# Design review: a minibinder against a DUF1223 domain-containing protein

The starting design was a 63-residue helical minibinder, set against a largely loop-built surface of a DUF1223 domain-containing protein from Pseudomonadota. All structures here were computer models, and binding effects were predicted from their interfaces rather than measured.

Target sequence: MVRRCLAYAAVVICSPLPLQPAHAEPRAVIELFTSQGCSSCPPADQLLGELTNDSSLVAVSVPVDYWDYLGWKDTLADPHNTARQKAYAHARGDGQVYTPQVVVNGALHALGSDKAAIEVAIAASRKKGAMSLLPTLTVGDGRLNITVPDLVDGHAGGEVWLVGVMKAATIAIARGENKGRTITYHNVARRWIKLGDWTGKANSWSIPVQTLKAANVDEAAILVQSGTTEKPKAILGATLAGIR

Starting binder: MTKLEKALKEGEDFFNEMKEKGENDPEKLFKFLRKKKKKLSPEDKPSFDVLRSKLFFRMLYDN

This is the structural model for those sequences.
């Protein structure tokens, strides 16, 4: 009797997973502004590497160039990354640009080595509406296929970004404050492409994977971000996928 | 005051004095801040580096 009831219940509920989830819906985007020239950054770089193993996070390293002045050119830095950090501080109105800095969901910041502060910022930004939609990214036949859904609550505009991501880079640092260290950077943002302005209406793109063929890009991220390039605001949704 | 709090104040005061005088000299700022950082314990250096990052960025870009 009991065994047959359990077997019947198991058969009746025997579609427990209508599909293997491609990944957990991300709860946060973590952007770590870091530098090879930043002596306090290695602990944050290590923490970011740990966060890349959490499938509920889209965690990326965003190397900045303003420590290059001190005698070591950061081989992963790009002026766009520095401009993005500055734009975030402008949008917040607080002028807070430093390394290691994590920007959480495009809205809040924390010291990049402070895991507890990062988790607090995740919860706070989500209460304010961050990560409220889910774009899709699939790869097939040499193309990236991207969709963004309708905005449910009718927020004013934003932007859709495609980010080429290098999964890991190990750098032997020969000069500056980290001289003699070998550091592995994880999920390094290598290429930023604005796919378009977003009006809150559903949209889609089909992009050749070749478009991201900056050195050693292994993954692509989609960010749906309110605000503008010069005043970025909350990230409304994101996804990360391998592109081979 | 703690050694860290004193170093933070001295760093900020030095930067403000440079700005008041119209000095835009990142190397002069870096040399001063490096000197203050050397006197700090390893545990205090990350907090000082947050301020150092902020001031250095402002010297390079906020003009």
């Amino acid at each position: 009797m009991v065994r047959r009831c359990l077997a019947y219940a198991a058969v009746v509920i025997c579609s427990p997973l209508p599909l293997q989830p491609a990944h957990a819906e991300p709860r946060a985007v973590i952007e770590l502004f870091t530098s090879q020239g930043c002596s306090s950054c290695p602990p944050a770089d290590q923490l970011l590497g740990e966060l890349t193993n959490d499938s509920s996070l889209v965690a990326v390293s965003v190397p900045v160039d303003y420590w290059d002045y001190l005698g070591w050119k950061d081989t992963l830095a790009d002026p766009h990354n520095t401009a993005r950090q500055k734009a975030y501080a402008h949008a917040r109105g607080d002028g807070q640009v430093y390394t290691p800095q994590v920007v959480v969901n495009g809205a809040l910041h924390a010291l990049g080595s402070d895991k507890a502060a990062i988790e607090v910022a995740i919860a706070a930004s989500r209460k304010k509406g961050a990560m409220s939609l889910l774009p899709t990214l699939t790869v097939g036949d040499g193309r990236l296929n991207i969709t963004v859904p309708d905005l449910v609550d009718g927020h004013a505009g934003g932007e859709v970004w495609l980010v080429g991501v290098m999964k890991a880079a190990t750098i032997a640092i020969a000069r500056g404050e980290n001289k003699g260290r070998t550091i592995t950077y994880h999920n390094v943002a290598r290429r930023w492409i604005k796919l378009g302005d977003w009006t809150g209406k559903a949209n889609s793109w089909s992009i050749p994977v070749q478009t991201l063929k900056a050195a050693n890009v292994d993954e692509a991220a989609i960010l749906v971000q309110s605000g503008t390039t010069e005043k970025p605001k909350a990230i409304l949704g994101a996804t990360l996928a391998g592109i081979r | 005051m703690t050694k860290l709090e004193k170093a933070l104040k001295e760093g900020e005061d030095f930067f403000n004095e440079m700005k008041e005088k119209g000095e835009n000299d990142p190397e002069k700022l870096f040399k001063f801040l490096r000197k203050k950082k050397k006197k700090l314990s390893p545990e205090d250096k990350p907090s000082f580096d947050v301020l150092r990052s902020k001031l250095f960025f402002r010297m390079l870009y906020d003009n």

The binder's third helix supplied most of the interface. Asp49 hydrogen-bonded to target Ser40, Arg52 formed a salt bridge with target Glu177, and Ser53 hydrogen-bonded to the backbone of target Thr99. Further along, Phe56, Phe57 and Tyr61 met the target's aromatic-rich loop from Tyr66 to Leu70. From the second helix, Pro26 and Phe30 touched the same loop, while Lys37 reached target Ser39.

## 1. Phe57Ala

Binder Phe57 lay against target Tyr66, Lys86 and Val97. Relative to the starting design, Phe57Ala was predicted to bind worse and was dropped.

Alanine kept Tyr66 and Val97 but fell short of Lys86, which binder Tyr61 now touched. Binder Asp49 also lost its hydrogen bond to target Ser40. A lone methyl group probably left too much of the ring's space empty.

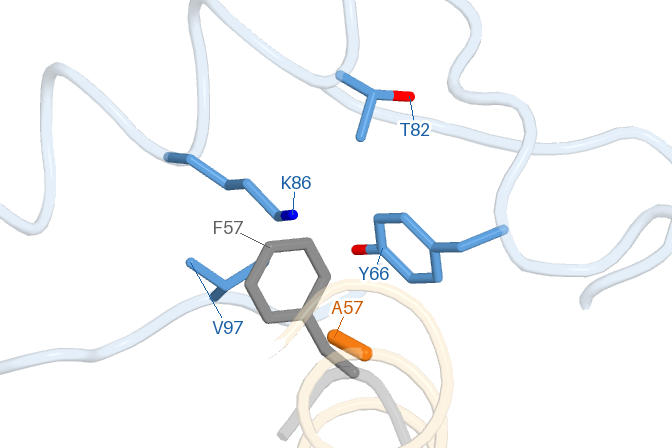
Phe57Ala beside target Tyr66, Thr82, Lys86 and Val97, with the old side chain gray, the new one orange and target residues blue. The close-ups each come from a single predicted structure, whose polar contacts are dashed; the text goes by what most predictions agree on, which may be fewer bonds.

## 2. Lys37Arg

Binder Lys37 donated a hydrogen bond to target Ser39. The Lys37Arg variant was predicted to bind more strongly and became the running best.

Arginine made the same bond, so the contacts did not explain the gain. Its longer reach and broad guanidinium group may have allowed better geometry.

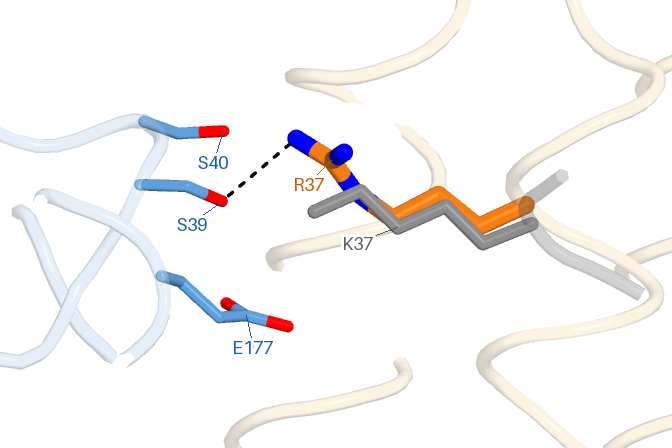
Lys37Arg with target Ser39, Ser40 and Glu177.

## 3. Phe57Ile

In the running best, binder Phe57 still contacted target Tyr66, Lys86 and Val97. According to the structural model, Phe57Ile greatly decreased binding, so phenylalanine stayed.

Isoleucine missed Lys86. Binder Arg37 gained a hydrogen bond to target Ser40, but Arg52 lost one to target Ser39, and binder Lys54 and Leu60 came away from target Gln96 and Tyr66, respectively. Isoleucine's particular shape may have unsettled its neighbors.

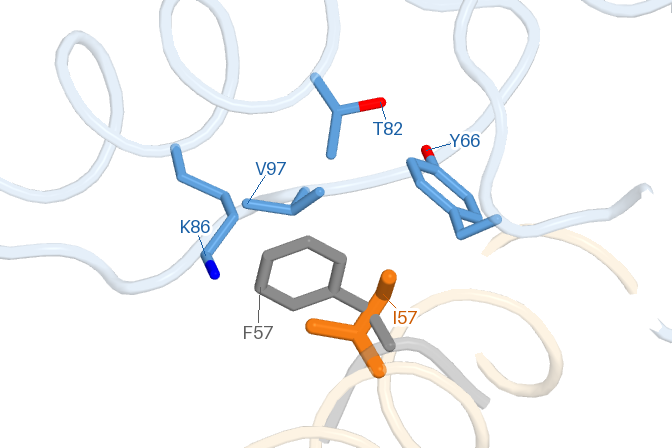
Phe57Ile with target Tyr66, Thr82, Lys86 and Val97.

## 4. Val50Leu

Binder Val50 rested on the ring of target Tyr98. The predicted verdict on Val50Leu was an equivalent binder, and valine was retained.

Leucine covered the same ring, suggesting that either nonpolar side chain served. The hydrogen bonds from binder Arg37 and Asp49 to target Ser39 and Ser40 disappeared without evident net cost.

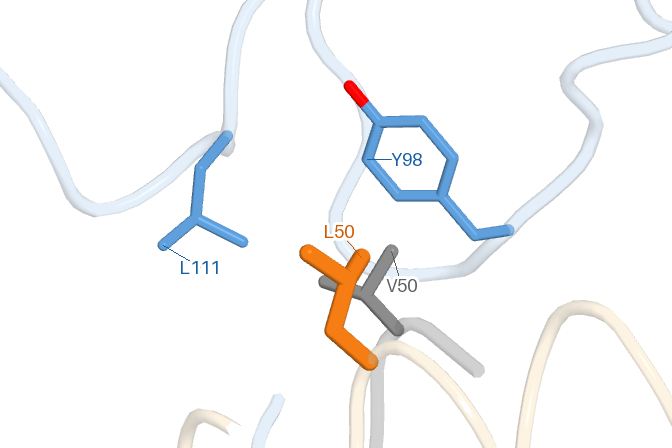
Val50Leu with target Tyr98 and Leu111.

## 5. Asp49Thr

Binder Asp49 sat against target Ser40 and hydrogen-bonded to it. When placed in the running best, Asp49Thr shifted predicted binding sharply for the worse and was discarded.

Threonine kept both interactions, while binder Arg37 switched from target Ser39 to Ser40. These small changes hardly accounted for the loss. The carboxylate's charge may have mattered, or the branched threonine may have suited the helix poorly.

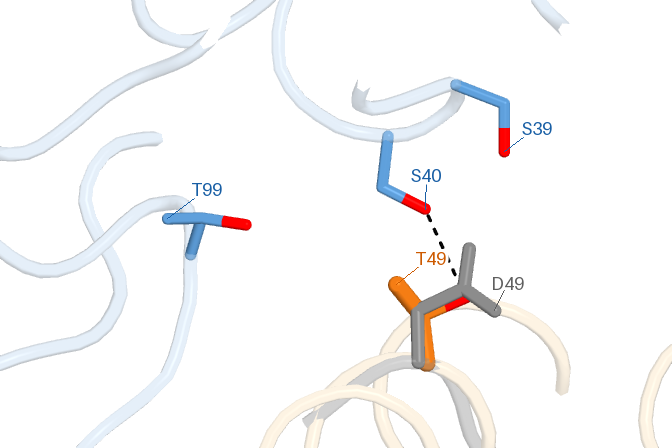
Asp49Thr with target Ser39, Ser40 and Thr99.

## 6. Phe57Val

This substitution replaced the binder ring that touched target Tyr66, Lys86 and Val97. In the model, Phe57Val performed like the running best and was not adopted.

Valine lost Lys86, and binder Tyr61 picked it up, as it had with alanine. The hydrogen bonds of binder Arg37 and Arg52 changed as they had with isoleucine. Valine perhaps filled more space than alanine without isoleucine's disruption, but neither size nor contacts cleanly explained the series.

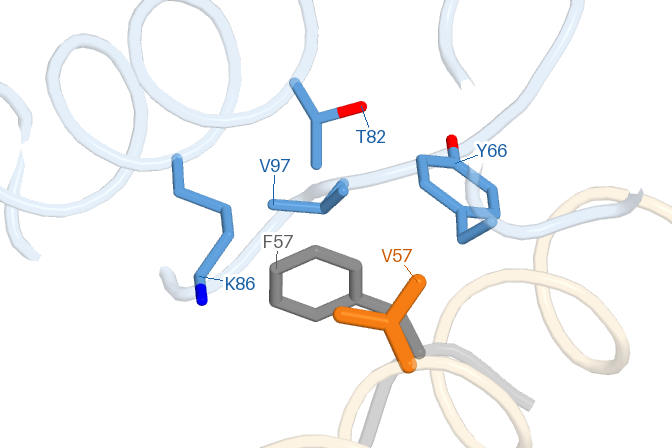
Phe57Val with target Tyr66, Thr82, Lys86 and Val97.

## 7. Ser53Val + Tyr61Leu

Binder Ser53 touched target Tyr98 and hydrogen-bonded to the Thr99 backbone, while binder Tyr61 leaned on target Tyr66. Relative to the running best, the pair was predicted to bind far worse and was set aside.

Val53, lacking a hydroxyl, lost the backbone bond and lay against target Tyr66, Trp67 and Val97. Leu61 found no stable partner. The binder appeared to shift, with Asp49 leaving target Ser40 and Pro46 meeting target Leu111. Either substitution, or both, could have been responsible.

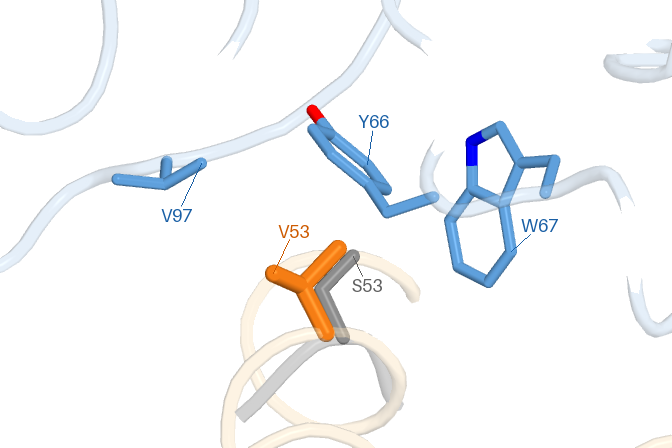
Ser53Val with target Tyr66, Trp67 and Val97, the old binder superposed on the new pose.

## 8. Tyr61Lys

Here binder Tyr61, which lay against target Tyr66, was replaced alone. The Tyr61Lys variant was expected to bind much less strongly, so tyrosine remained.

Lysine made no lasting target contact, and nothing else changed. This pointed to the value of the aromatic ring, and suggested that losing it had also hurt the preceding pair.

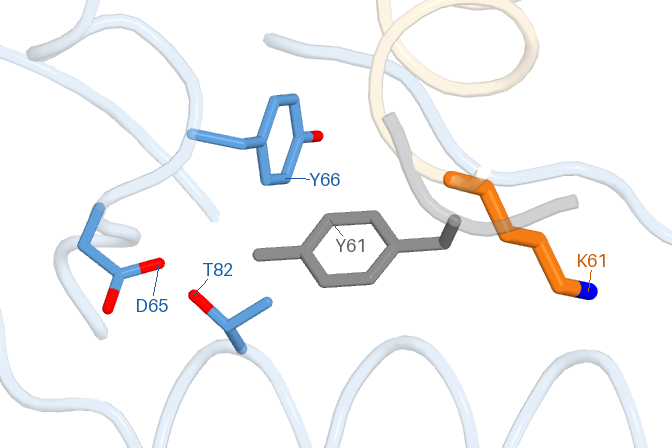
Tyr61Lys with target Asp65, Tyr66 and Thr82.

## 9. Val50Asp

Binder Val50 made a nonpolar contact with target Tyr98. According to the structural model, Val50Asp decreased binding severely, and it went no further.

The variant could not be placed reliably on the target, so its contacts were unknown. Burying a carboxylate against an aromatic ring would mean shedding water with little in return, a plausible reason why aspartate fared so differently from leucine.

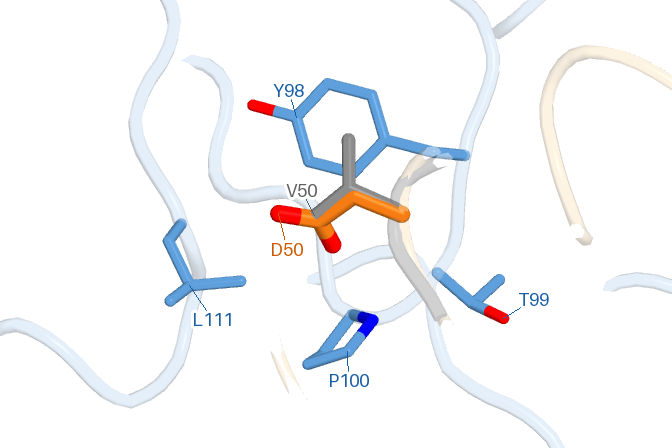
Val50Asp superposed on the earlier design's pose, with target Tyr98, Thr99, Pro100 and Leu111.

## 10. Leu8Asn + Leu60Val

Binder Leu8, in the first helix, had no persistent target contact, while Leu60 touched target Tyr66 and Tyr69. The predicted verdict on the pair was an improved binder, and both substitutions entered the running best.

Asn8 stayed off the interface, and Val60 kept only Tyr69. Binder Ser53 now packed against target Thr99, Phe57 reached target Thr82, and Tyr61 hydrogen-bonded to target Asp65. Binder Lys54 and Phe56 gave up packing against target Gln96 and Tyr69, respectively. A shorter residue 60 may have let the helix settle closer, although neither substitution was tested alone.

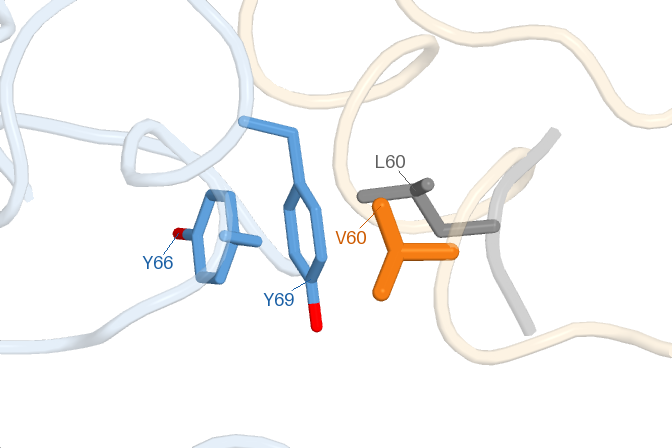
Leu60Val with target Tyr66 and Tyr69.

## 11. Val60Met

Binder Val60 sat against target Tyr69. Placed in the running best, Val60Met shifted computed binding very unfavorably and was not kept.

Methionine still touched Tyr69, but the recently gained packing of binder Ser53 and Phe57 against target Thr99 and Thr82 vanished. This fitted the idea that a longer side chain here propped the helix away.

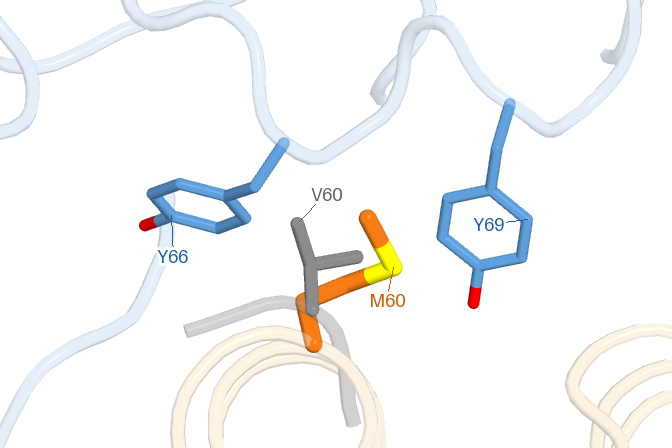
Val60Met with target Tyr66 and Tyr69.

## 12. Phe57Tyr

Binder Phe57 now contacted target Tyr66, Thr82, Lys86 and Val97. Phe57Tyr was predicted to perform like the running best, which stayed unchanged.

Tyrosine preserved all these contacts. The ring apparently did the work, while the added hydroxyl was accommodated without forming a hydrogen bond to the target.

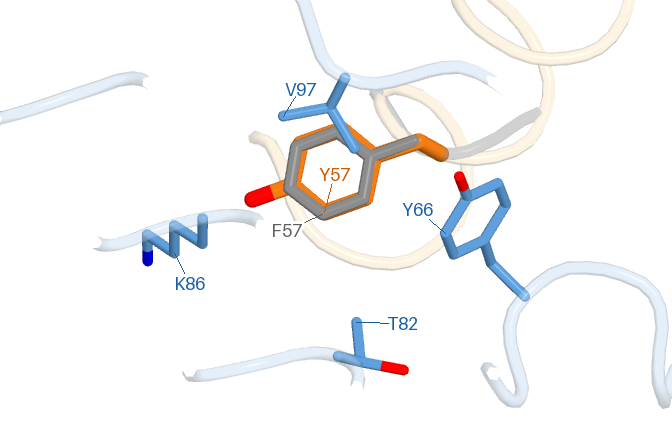
Phe57Tyr with target Tyr66, Thr82, Lys86 and Val97.

## 13. Lys54Ser

Binder Lys54 hydrogen-bonded to target Gln96 and lay along Tyr98. Relative to the running best, Lys54Ser was predicted to bind better and was carried forward.

Serine lost the hydrogen bond and only grazed target Val97 and Tyr98, so no added interaction explained the gain. Immobilizing and partly dehydrating a long, charged lysine may have cost more than its contacts returned.

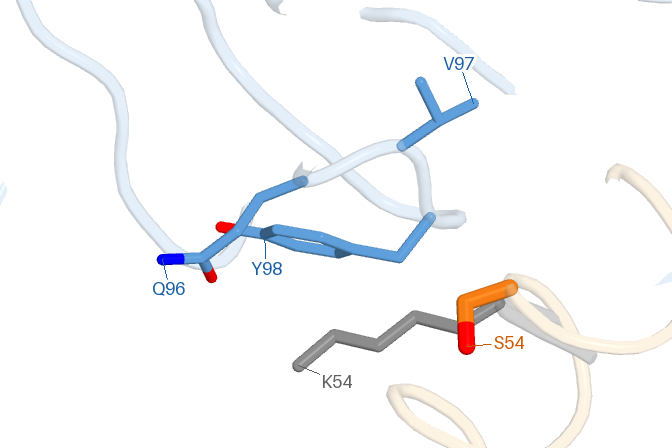
Lys54Ser with target Gln96, Val97 and Tyr98.

## 14. Arg52Lys

Binder Arg52 rested on target Trp67 and formed a salt bridge with Glu177. The Arg52Lys variant was expected to bind less strongly, so arginine stayed.

Lysine kept Trp67 but lost the salt bridge, and binder Arg37 let go of target Ser39. Arginine's reach and flat guanidinium group probably made it easier to engage the ring and the carboxylate together.

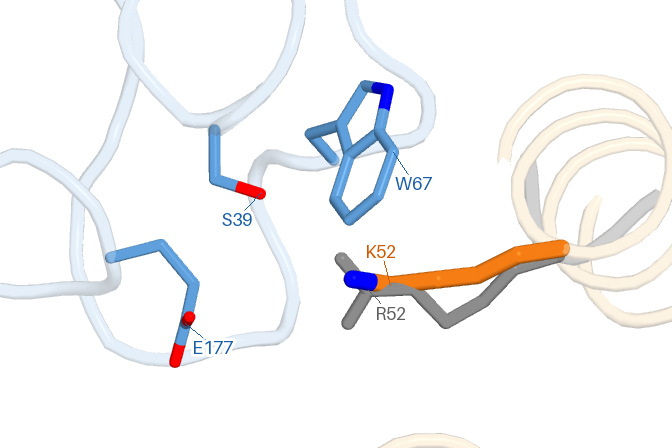
Arg52Lys with target Ser39, Trp67 and Glu177.

## 15. Arg52Lys + Phe56Leu

Binder Arg52 spanned target Trp67 and Glu177, while Phe56 lay against target Trp67 and Leu70. According to the structural model, the pair left binding about the same, and it was not taken up.

This time Lys52 kept the salt bridge and lost Trp67. Leu56 held phenylalanine's contacts and added target Tyr66. Binder Pro26 and Glu27 packed against target Leu70, and Phe30 against Trp67, although the hydrogen bonds to target Ser39 and Ser40 were lost. Compared with Arg52Lys alone, Leu56 seemed to compensate, perhaps by making room for the second helix.

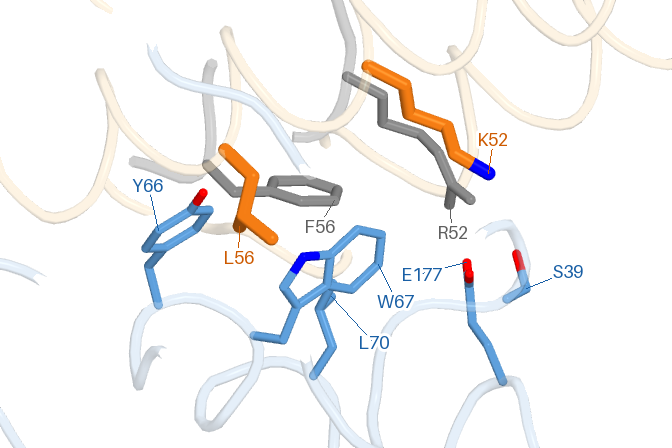
Arg52Lys + Phe56Leu with target Ser39, Tyr66, Trp67, Leu70 and Glu177.

## 16. Arg34Ser

Binder Arg34, in the second helix, had no regular partner on the target. The modelled verdict on Arg34Ser was an equivalent binder, and the running best stood.

Serine merely brushed target Glu177. Neither side chain appeared to contribute much at this edge.

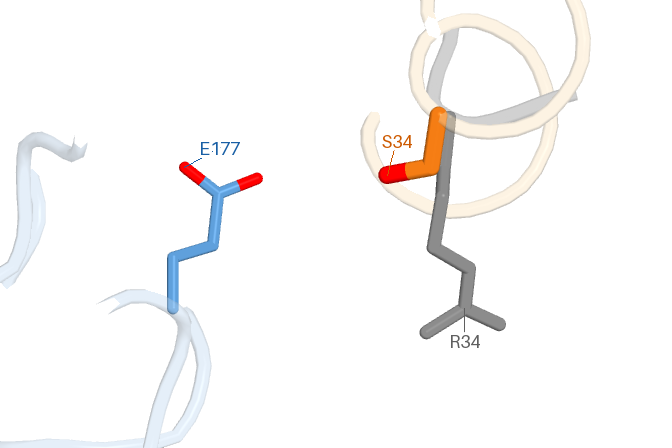
Arg34Ser with target Glu177.

## 17. Glu27Lys + Phe57Tyr

Binder Glu27 lightly touched target Tyr69 and Leu70, while Phe57 met target Tyr66, Thr82, Lys86 and Val97. Placed in the running best, the pair left predicted binding roughly where it was and was not retained.

Both new residues reproduced the old contacts. Since Phe57Tyr alone had been neutral, the charge reversal at peripheral position 27 probably mattered little.

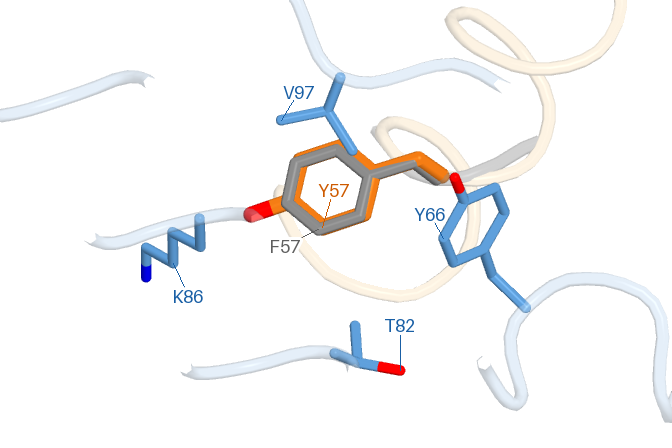
Phe57Tyr with target Tyr66, Thr82, Lys86 and Val97.

## The best design and what the predictions favored

The best design carried Leu8Asn + Lys37Arg + Lys54Ser + Leu60Val. It was predicted to bind far better than the start, with a confidently modelled interface.

Final binder: MTKLEKANKEGEDFFNEMKEKGENDPEKLFKFLRKKRKKLSPEDKPSFDVLRSSLFFRMVYDN

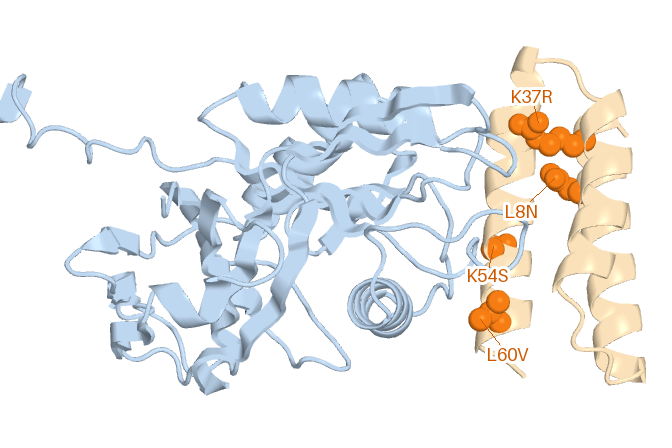
The whole final complex, with the target pale blue, the binder pale orange and side chains that differ from the start as orange spheres.

The predictions favored a closely seated third helix with nonpolar side chains on the target's aromatic loops. Binder position 50 suited valine or leucine against target Tyr98. Position 57 suited phenylalanine or tyrosine among target Tyr66, Thr82, Lys86 and Val97, with valine also tolerated in an earlier background. Tyr61 was worth keeping, and ended against target Asp65 and Thr82. Binder Phe30 and Phe56 covered target Leu70, and leucine was workable at 56 alongside Lys52. Small residues were preferred at 54 and apparently at 60.

The favored polar contacts, binder residue first, were Arg37 with Ser39, Asp49 with Ser40, and Arg52 with Trp67 and Glu177. Ser53 bonded to the target's Thr99 backbone, though it was never changed alone. The models argued against aspartate at binder position 50, threonine at 49, lysine alone at 52, alanine or isoleucine at 57, methionine at 60 and lysine at 61, while positions 27 and 34 seemed freer to vary.